# Designing a minibinder against glyoxalase

The target was a glyoxalase from Alphaproteobacteria.

Target sequence: MNNRQDDRKGHVIGFGGVFFKSQRAADLAQWYKQILGVPVSDNGVALFRRSDNQEFSNNEITVWAPFDHDTTYFNPSESNFMINYLVDDLNILLERIKQKGVLPVQPIEITKDGKFAWIMDPEGNKIELWQPLRAEDEE

Starting binder, 69 residues: GISLRYRNQMYFVARILSILYLERNPNPDEVTVEELADFLIDELSQFGLEEFEDDAVDFAADFLERVNQ

A model of the two together, with the target as the first chain:
Amino acid sequence: MNNRQDDRKGHVIGFGGVFFKSQRAADLAQWYKQILGVPVSDNGVALFRRSDNQEFSNNEITVWAPFDHDTTYFNPSESNFMINYLVDDLNILLERIKQKGVLPVQPIEITKDGKFAWIMDPEGNKIELWQPLRAEDEE
Amino acid sequence: GISLRYRNQMYFVARILSILYLERNPNPDEVTVEELADFLIDELSQFGLEEFEDDAVDFAADFLERVNQ
């Protein structure tokens, strides 16, 4: 084994977690649990394990990108971030949350790369929901 | 052919890059399908996603059509 400095070591190798500030963290975590099905524990933390979602477990790439401060892609949110969440069935999710008074803030997009919807959480953060192409949608 | 997982990955990367390209372009309304496709081919090849070349023109046309609707 080579113990010399390896140019492939001492670098960021991926995501370990996503953390963001909230004015009412416990309430916000509960909203995500109840509305989006995020598996929030009693301590307000959720773990997404690759083995837990086998239908979409083959998505091995996560995109990281700073947008310029004047981007409109996060509108109407004033937050400096937007998180993209994977969804197994967007139509079922949107119908369920409609019953709870949560509606998309812009038209749903149906594209060659799946379905996208955008909603706001109770603190004004924009959420991007992505249903990737499924095997039954291929062809 | 490429797997569905790989295609989903390529397309999501291409989508984000396309959004950034238009936001950074001083004349986004003048971006052509060919221009965007060429940009995407070059960028995705740097990520090791060279198979996107076969899809690039169709993806760019679809993306720009949605943006200009």
């Amino acid at each position: 084994m080579n113990n010399r400095q390896d140019d492939r070591k001492g670098h960021v190798i991926g995501f370990g977690g996503v953390f963001f500030k909230s004015q009412r963290a416990a309430d916000l975590a509960q909203w995500y649990k109840q509305i989006l099905g995020v598996p929030v524990s009693d301590n307000g933390v959720a773990l997404f394990r690759r083995s837990d979602n086998q239908e979409f477990s083959n998505n091995e790439i996560t995109v990281w990108a700073p947008f310029d401060h004047d981007t409109t892609y996060f509108n109407p949110s004033e937050s400096n971030f937007m998180i993209n969440y994977l969804v197994d069935d967007l139509n079922i999710l949107l119908e369920r949350i409609k019953q709870k008074g949560v509606l998309p803030v812009q038209p749903i997009e149906i594209t060659k790369d799946g379905k996208f919807a955008w909603i706001m959480d109770p603190e004004g953060n924009k959420i991007e929901l992505w249903q990737p192409l499924r095997a039954e949608d291929e062809e | 052919g490429i797997s569905l997982r790989y295609r989903n990955q390529m397309y999501f990367v291409a989508r984000i890059l396309s959004i950034l390209y238009l936001e950074r372009n001083p004349n986004p309304d003048e971006v052509t399908v060919e221009e965007l496709a060429d940009f995407l081919i070059d960028e995705l090849s740097q990520f090791g996603l060279e198979e996107f070349e076969d899809d690039a023109v169709d993806f760019a046309a679809d993306f720009l059509e949605r943006v200009n609707q």

Every structure and binding outcome here is a computational prediction, and none comes from an assay.

## Trial 1: L4→I

Computationally, the binder carrying L4→I bound comparably to the starting design. In the binder's first helix, leucine had rested against target L133, R134 and A135. Isoleucine kept L133 and touched E138 instead of the other two, while binder R7 gained a salt bridge to E138. The mutation was not kept.

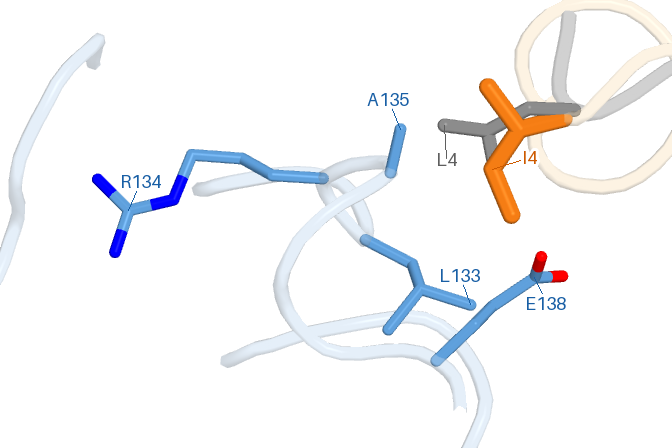
L4→I near target L133, R134, A135 and E138, with the old side chain gray, the new one orange and target residues blue. Dashes in these pictures mark polar contacts in a single prediction; some don't hold up in repeat predictions, and the text doesn't count them.

## Trial 2: R5→K + N8→Q + E23→D

As a result of R5→K + N8→Q + E23→D, predicted affinity fell, and the set was dropped. Binder R5 had formed a salt bridge with target E60, whereas lysine only grazed S57. Q8 and D23 preserved their predecessors' hydrogen bonds to the target's L133 backbone and T71, respectively. Binder D62 also lost contact with target K112, and no single mutation could be blamed.

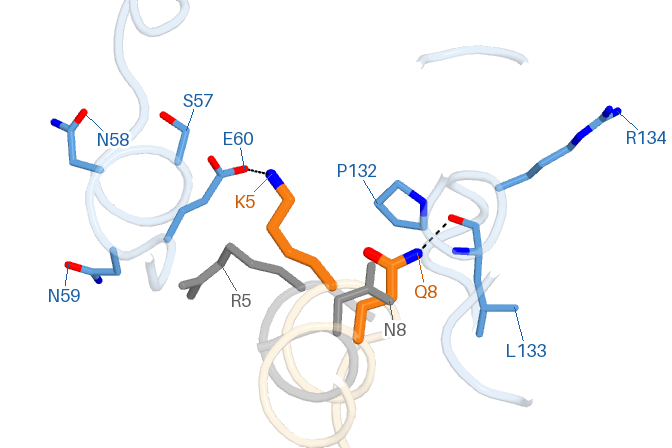
N8→Q and R5→K near target E60, P132 and L133.

## Trial 3: R5→L

The predicted effect of R5→L on binding was neutral. Leucine gave up the salt bridge to target E60 and settled against F56, so hydrophobic contact may have compensated for the lost charge pair. The starting design remained the best so far.

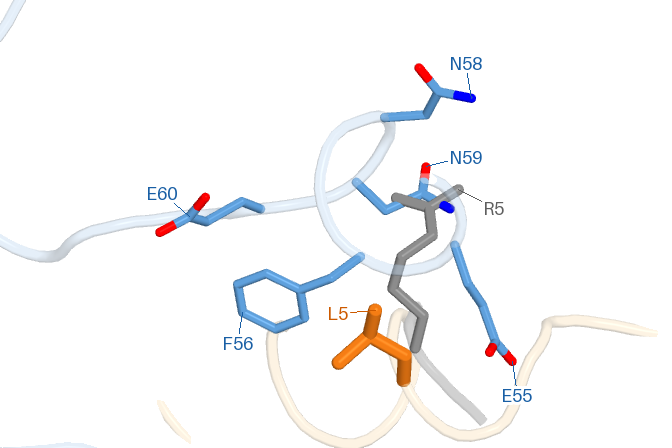
R5→L near target E55, F56 and E60.

## Trial 4: L20→Q

With L20→Q in place, the binder was predicted to outbind the starting design. Leucine, late in the first helix, had lain against target F67. Glutamine kept that contact and added a hydrogen bond to the backbone of P66, probably a better use of a spot offering both a ring and a polar partner.

Binder R15 also gained a salt bridge to target E128, and binder E23 a hydrogen bond to the target's T72 backbone. This became the best design so far.

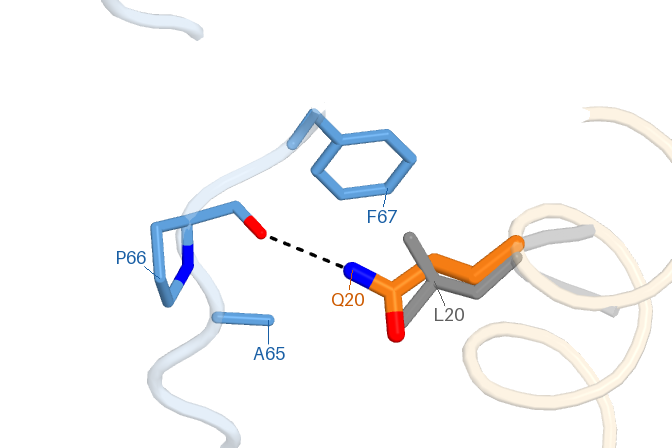
L20→Q beside target A65, P66 and F67.

## Trial 5: L4→F + N8→Q + Y11→R

Swapping in L4→F + N8→Q + Y11→R left an equally good binder in the model. F4 covered the same target residues as leucine, Q8 added a hydrogen bond to the target's K112 backbone, and R11 formed a salt bridge with target D113. Meanwhile, binder R15 traded target Y73 and E128 for D113, so gains and losses may have cancelled. The set was not kept.

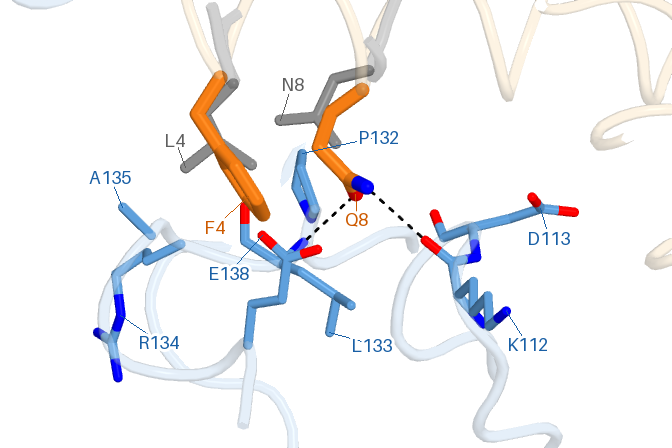
N8→Q and L4→F near target K112, P132, L133 and R134.

## Trial 6: L4→F + N8→Q + Q9→Y

When L4→F + N8→Q + Q9→Y was introduced into the best design so far, predicted binding improved. F4 and Q8 behaved as in the previous trial. At binder position 9, glutamine had touched only target I61, but tyrosine's broad ring also reached F56, E60 and W130. The comparison with trial 5 pointed toward tyrosine, although it was not tested alone. All three mutations were carried forward.

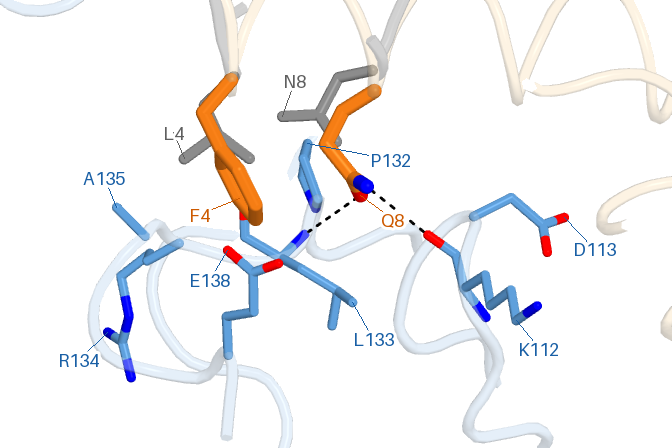
N8→Q and L4→F with target K112, D113, L133 and A135.

## Trial 7: I2→S + R5→L + V67→A

In the calculations, the binder carrying I2→S + R5→L + V67→A bound about as well as the best design so far. L5 exchanged arginine's salt bridge, by now with target E55, for contact with F56 and P132. Binder S2 merely brushed target N58, and position 67 in the binder's third helix had no stable contact before or after. None of these was kept.

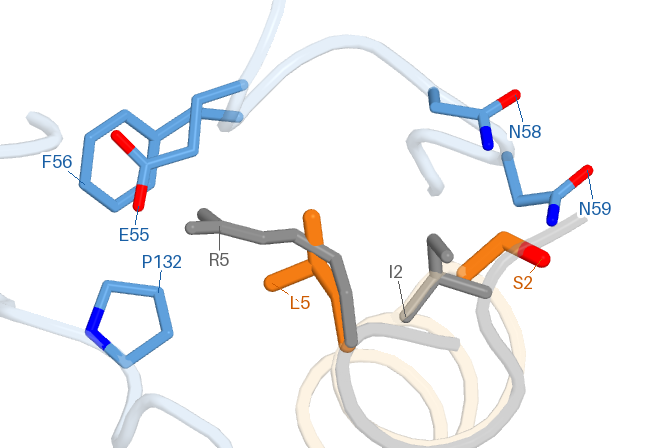
R5→L and I2→S near target E55, F56, N58 and P132.

## Trial 8: F12→A + R24→Y + D62→A

The mutations F12→A + R24→Y + D62→A cost a great deal of predicted affinity and were discarded. Binder F12 had nestled among target V63, N84, F116 and W130, and alanine reached only W130. Y24 still touched target D68 but could not form arginine's salt bridge, while A62 lost contact with target K112. Emptying the largely hydrophobic site around the ring was a plausible cause, though not an isolated one.

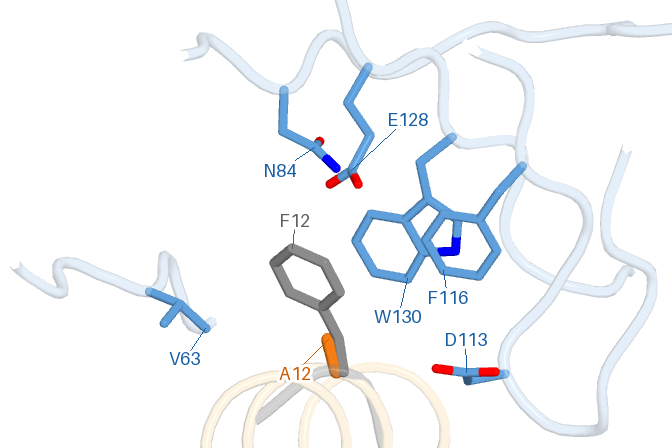
F12→A among target V63, N84, F116 and W130.

## Trial 9: F12→Y + E23→L + L49→H

The modelled effect of F12→Y + E23→L + L49→H on binding was strongly negative. Y12 kept phenylalanine's contacts and added hydrogen bonds to target N84 and E128. However, L23 lost glutamate's hydrogen bonds to target T71 and the T72 backbone, and H49, in a binder loop, nearly lost touch with target I61.

Those losses may have dominated, or burying tyrosine's hydroxyl may have carried its own cost. The set was dropped.

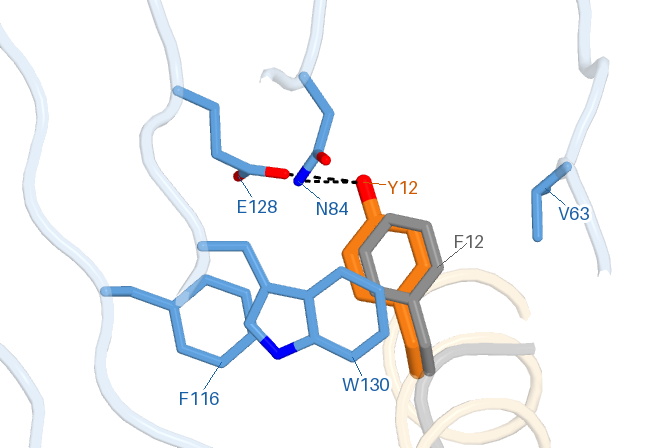
F12→Y among target N84, F116, E128 and W130.

## Trial 10: Y11→R

With Y11→R in place, the binder appeared to match the best design so far in predicted binding. Arginine lay against target K112 and D113, as tyrosine had, and added a salt bridge to D113. Binder L49 and F59 lost their contacts with target I61 and D113, respectively, perhaps offsetting the gain. Tyrosine stayed.

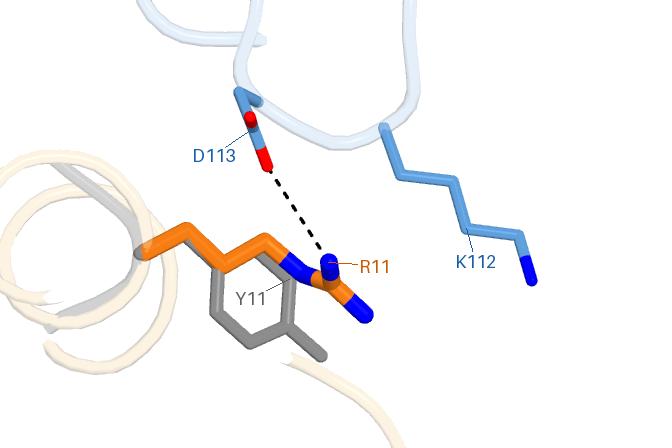
Y11→R beside target K112 and D113.

## Trial 11: F4→E + R7→K + Y9→Q

Swapping in F4→E + R7→K + Y9→Q gave a much weaker predicted binder. E4 lost the ring's contacts with target L133, R134 and A135 and put a negative charge near E138. Q9 retained only target I61, and position 7 had no lasting contact either way. Lost packing and charge repulsion could both have contributed, and the set was discarded.

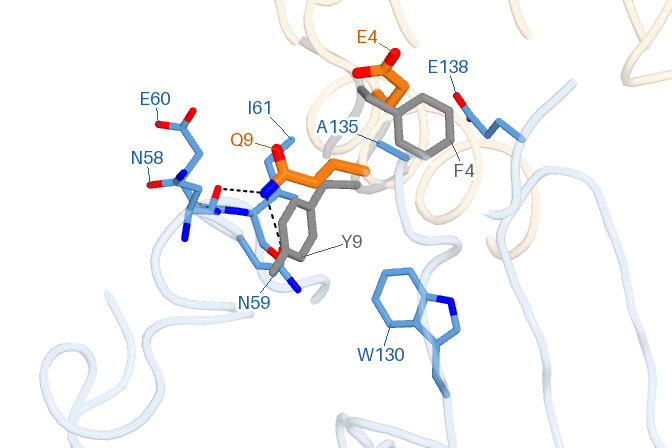
Y9→Q and F4→E near target I61, W130, A135 and E138.

## Trial 12: V13→A

When V13→A was introduced, computed binding was essentially unchanged. Binder V13 had only skimmed target I61 and V63, and alanine still skimmed V63, suggesting that the larger side chain contributed little. The mutation was not kept.

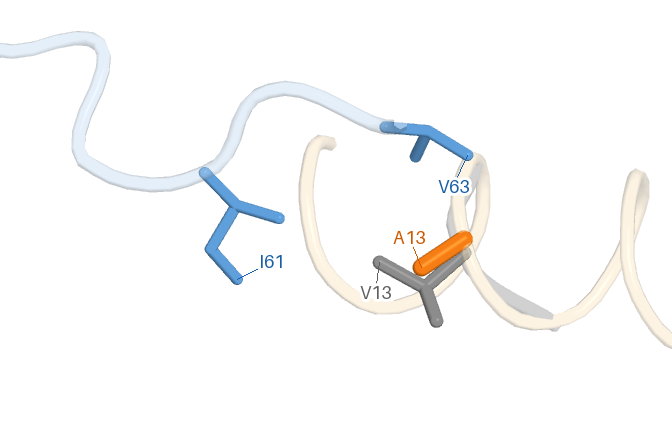
V13→A near target I61 and V63.

## Trial 13: F4→R + I16→E + D62→Y

Computationally, the binder carrying F4→R + I16→E + D62→Y fared far worse than the best design so far. No reliable bound arrangement emerged, so the contacts could not explain the result. Binder I16 had rested on target V63 and F67, a hydrophobic surface likely to suit glutamate poorly. The set, which also removed the F4 ring and D62's contact with target K112, was dropped.

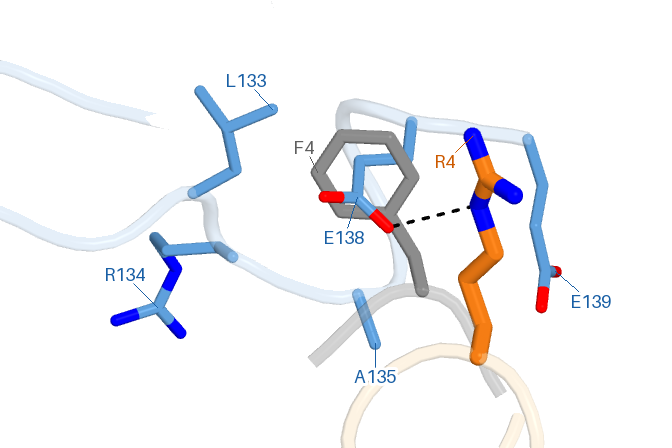
F4→R near target L133, R134, A135 and E138.

## Trial 14: Y9→K

As a result of Y9→K, predicted affinity dropped sharply. Lysine formed a salt bridge with target E60 and kept I61, but lost F56 and W130. This single mutation suggested that covering the target's aromatic residues mattered more here than pairing charges. Tyrosine was retained.

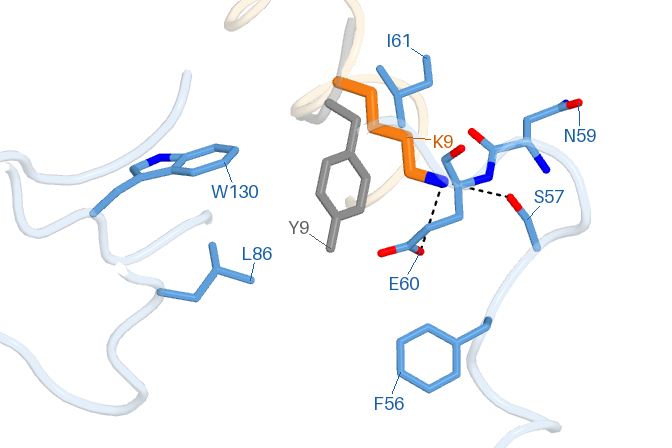
Y9→K among target F56, E60, I61 and W130.

## Trial 15: Y11→S + R15→E + R24→F

The effect of Y11→S + R15→E + R24→F on predicted binding was severely negative, and the model could not place the binder with confidence. Binder R15 had paired with target E109 and D113, R24 with target D68, and Y11 had covered target K112 and D113. Removing both positive charges and facing an acidic patch with glutamate probably hurt, but there were no new contacts to check this against. The set was discarded.

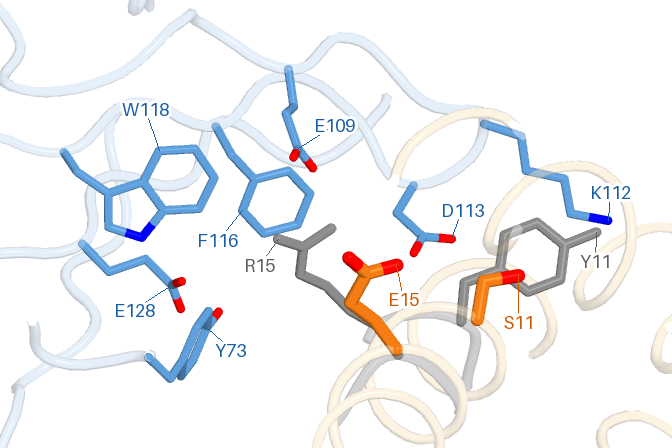
R15→E and Y11→S near target E109, K112, D113 and F116.

## Trial 16: F4→K + R15→L + F59→Y

With F4→K + R15→L + F59→Y in place, the binder was predicted to fall far short of the best design so far. L15 still touched target D113 and F116 but lost the salt bridges to E109 and D113. K4 paired with target E138 while giving up L133 and R134, and Y59 added a hydrogen bond to target D113. The new polar contacts apparently could not make up for the losses, and the set was dropped.

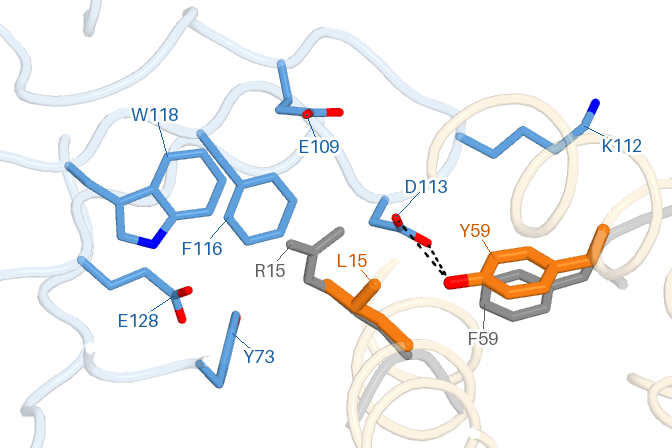
R15→L and F59→Y near target E109, K112, D113 and F116.

## Trial 17: R5→L + Y11→R + V13→A

Swapping in R5→L + Y11→R + V13→A produced a stronger predicted binder. L5 traded the salt bridge to target E55 for packing against F56 and P132. R11 took over the salt bridge to target D113 from binder R15 and hydrogen-bonded to the target's K112 backbone, while A13 remained at the fringe of target V63.

Elsewhere, binder Y6 reached target I61, binder I16 reached target Y73, and binder D58 paired with target K112. Each mutation had been neutral alone in an earlier design, so the gain may have come from small effects adding up. All three were kept.

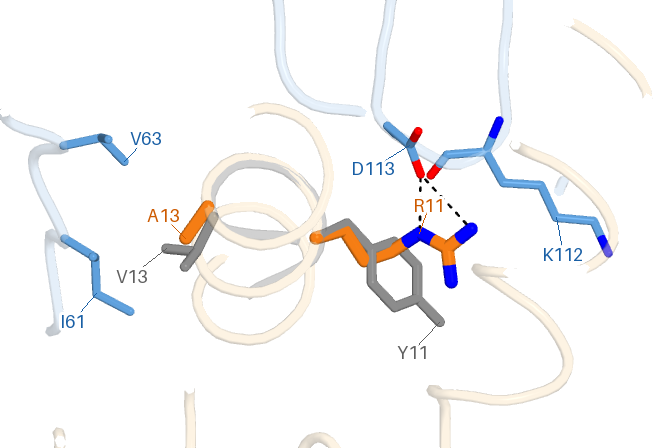
Y11→R and V13→A near target I61, V63, K112 and D113.

## What this target wants from a binder

The best design overall came from trial 17 and carried L4→F + R5→L + N8→Q + Q9→Y + Y11→R + V13→A + L20→Q. It was predicted to bind far better than the starting design, with a confidently modelled interface.

Final sequence: GISFLYRQYMRFAARILSIQYLERNPNPDEVTVEELADFLIDELSQFGLEEFEDDAVDFAADFLERVNQ

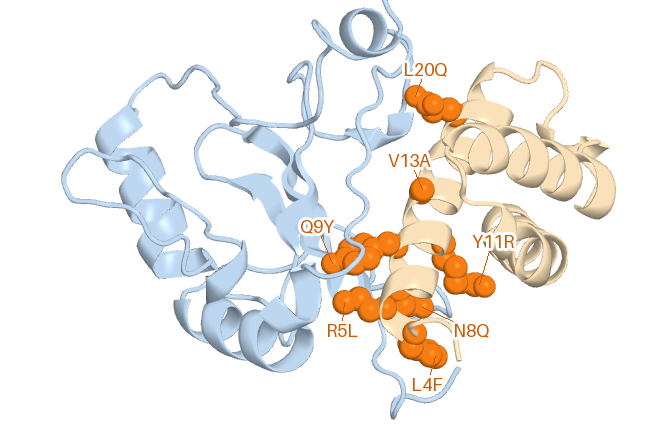
The final complex, with the target pale blue, the binder pale orange and side chains that differ from the start shown as orange spheres.

The predictions favored an interface carried mainly by the binder's first helix, with large hydrophobic side chains at its center. The clearest case was tyrosine at position 9, against target I61 and W130. Binder F12 sat among target V63, F116 and W130, and binder I16 against target V63, F67 and Y73, though these two were only changed in combinations. Position 4 accepted leucine, isoleucine or phenylalanine beside target L133, and position 13 needed no more than alanine.

Around that core, the predictions favored polar side chains with specific partners. Glutamine at position 20 bonded to the target's P66 backbone, binder Q8 to the target's K112 and L133 backbones, and binder E23 to target T71 and T72. Arginines at 11, 15 and 24 met target D113, E109 and D68, respectively.

The predictions argued against lysine at position 9. More tentatively, since the mutations came in groups, they argued against a charge at 4 or 16, shrinking F12, removing R15 and making position 23 hydrophobic. A new salt bridge or hydrogen bond was no guarantee of better predicted binding, especially when it came at the expense of aromatic packing.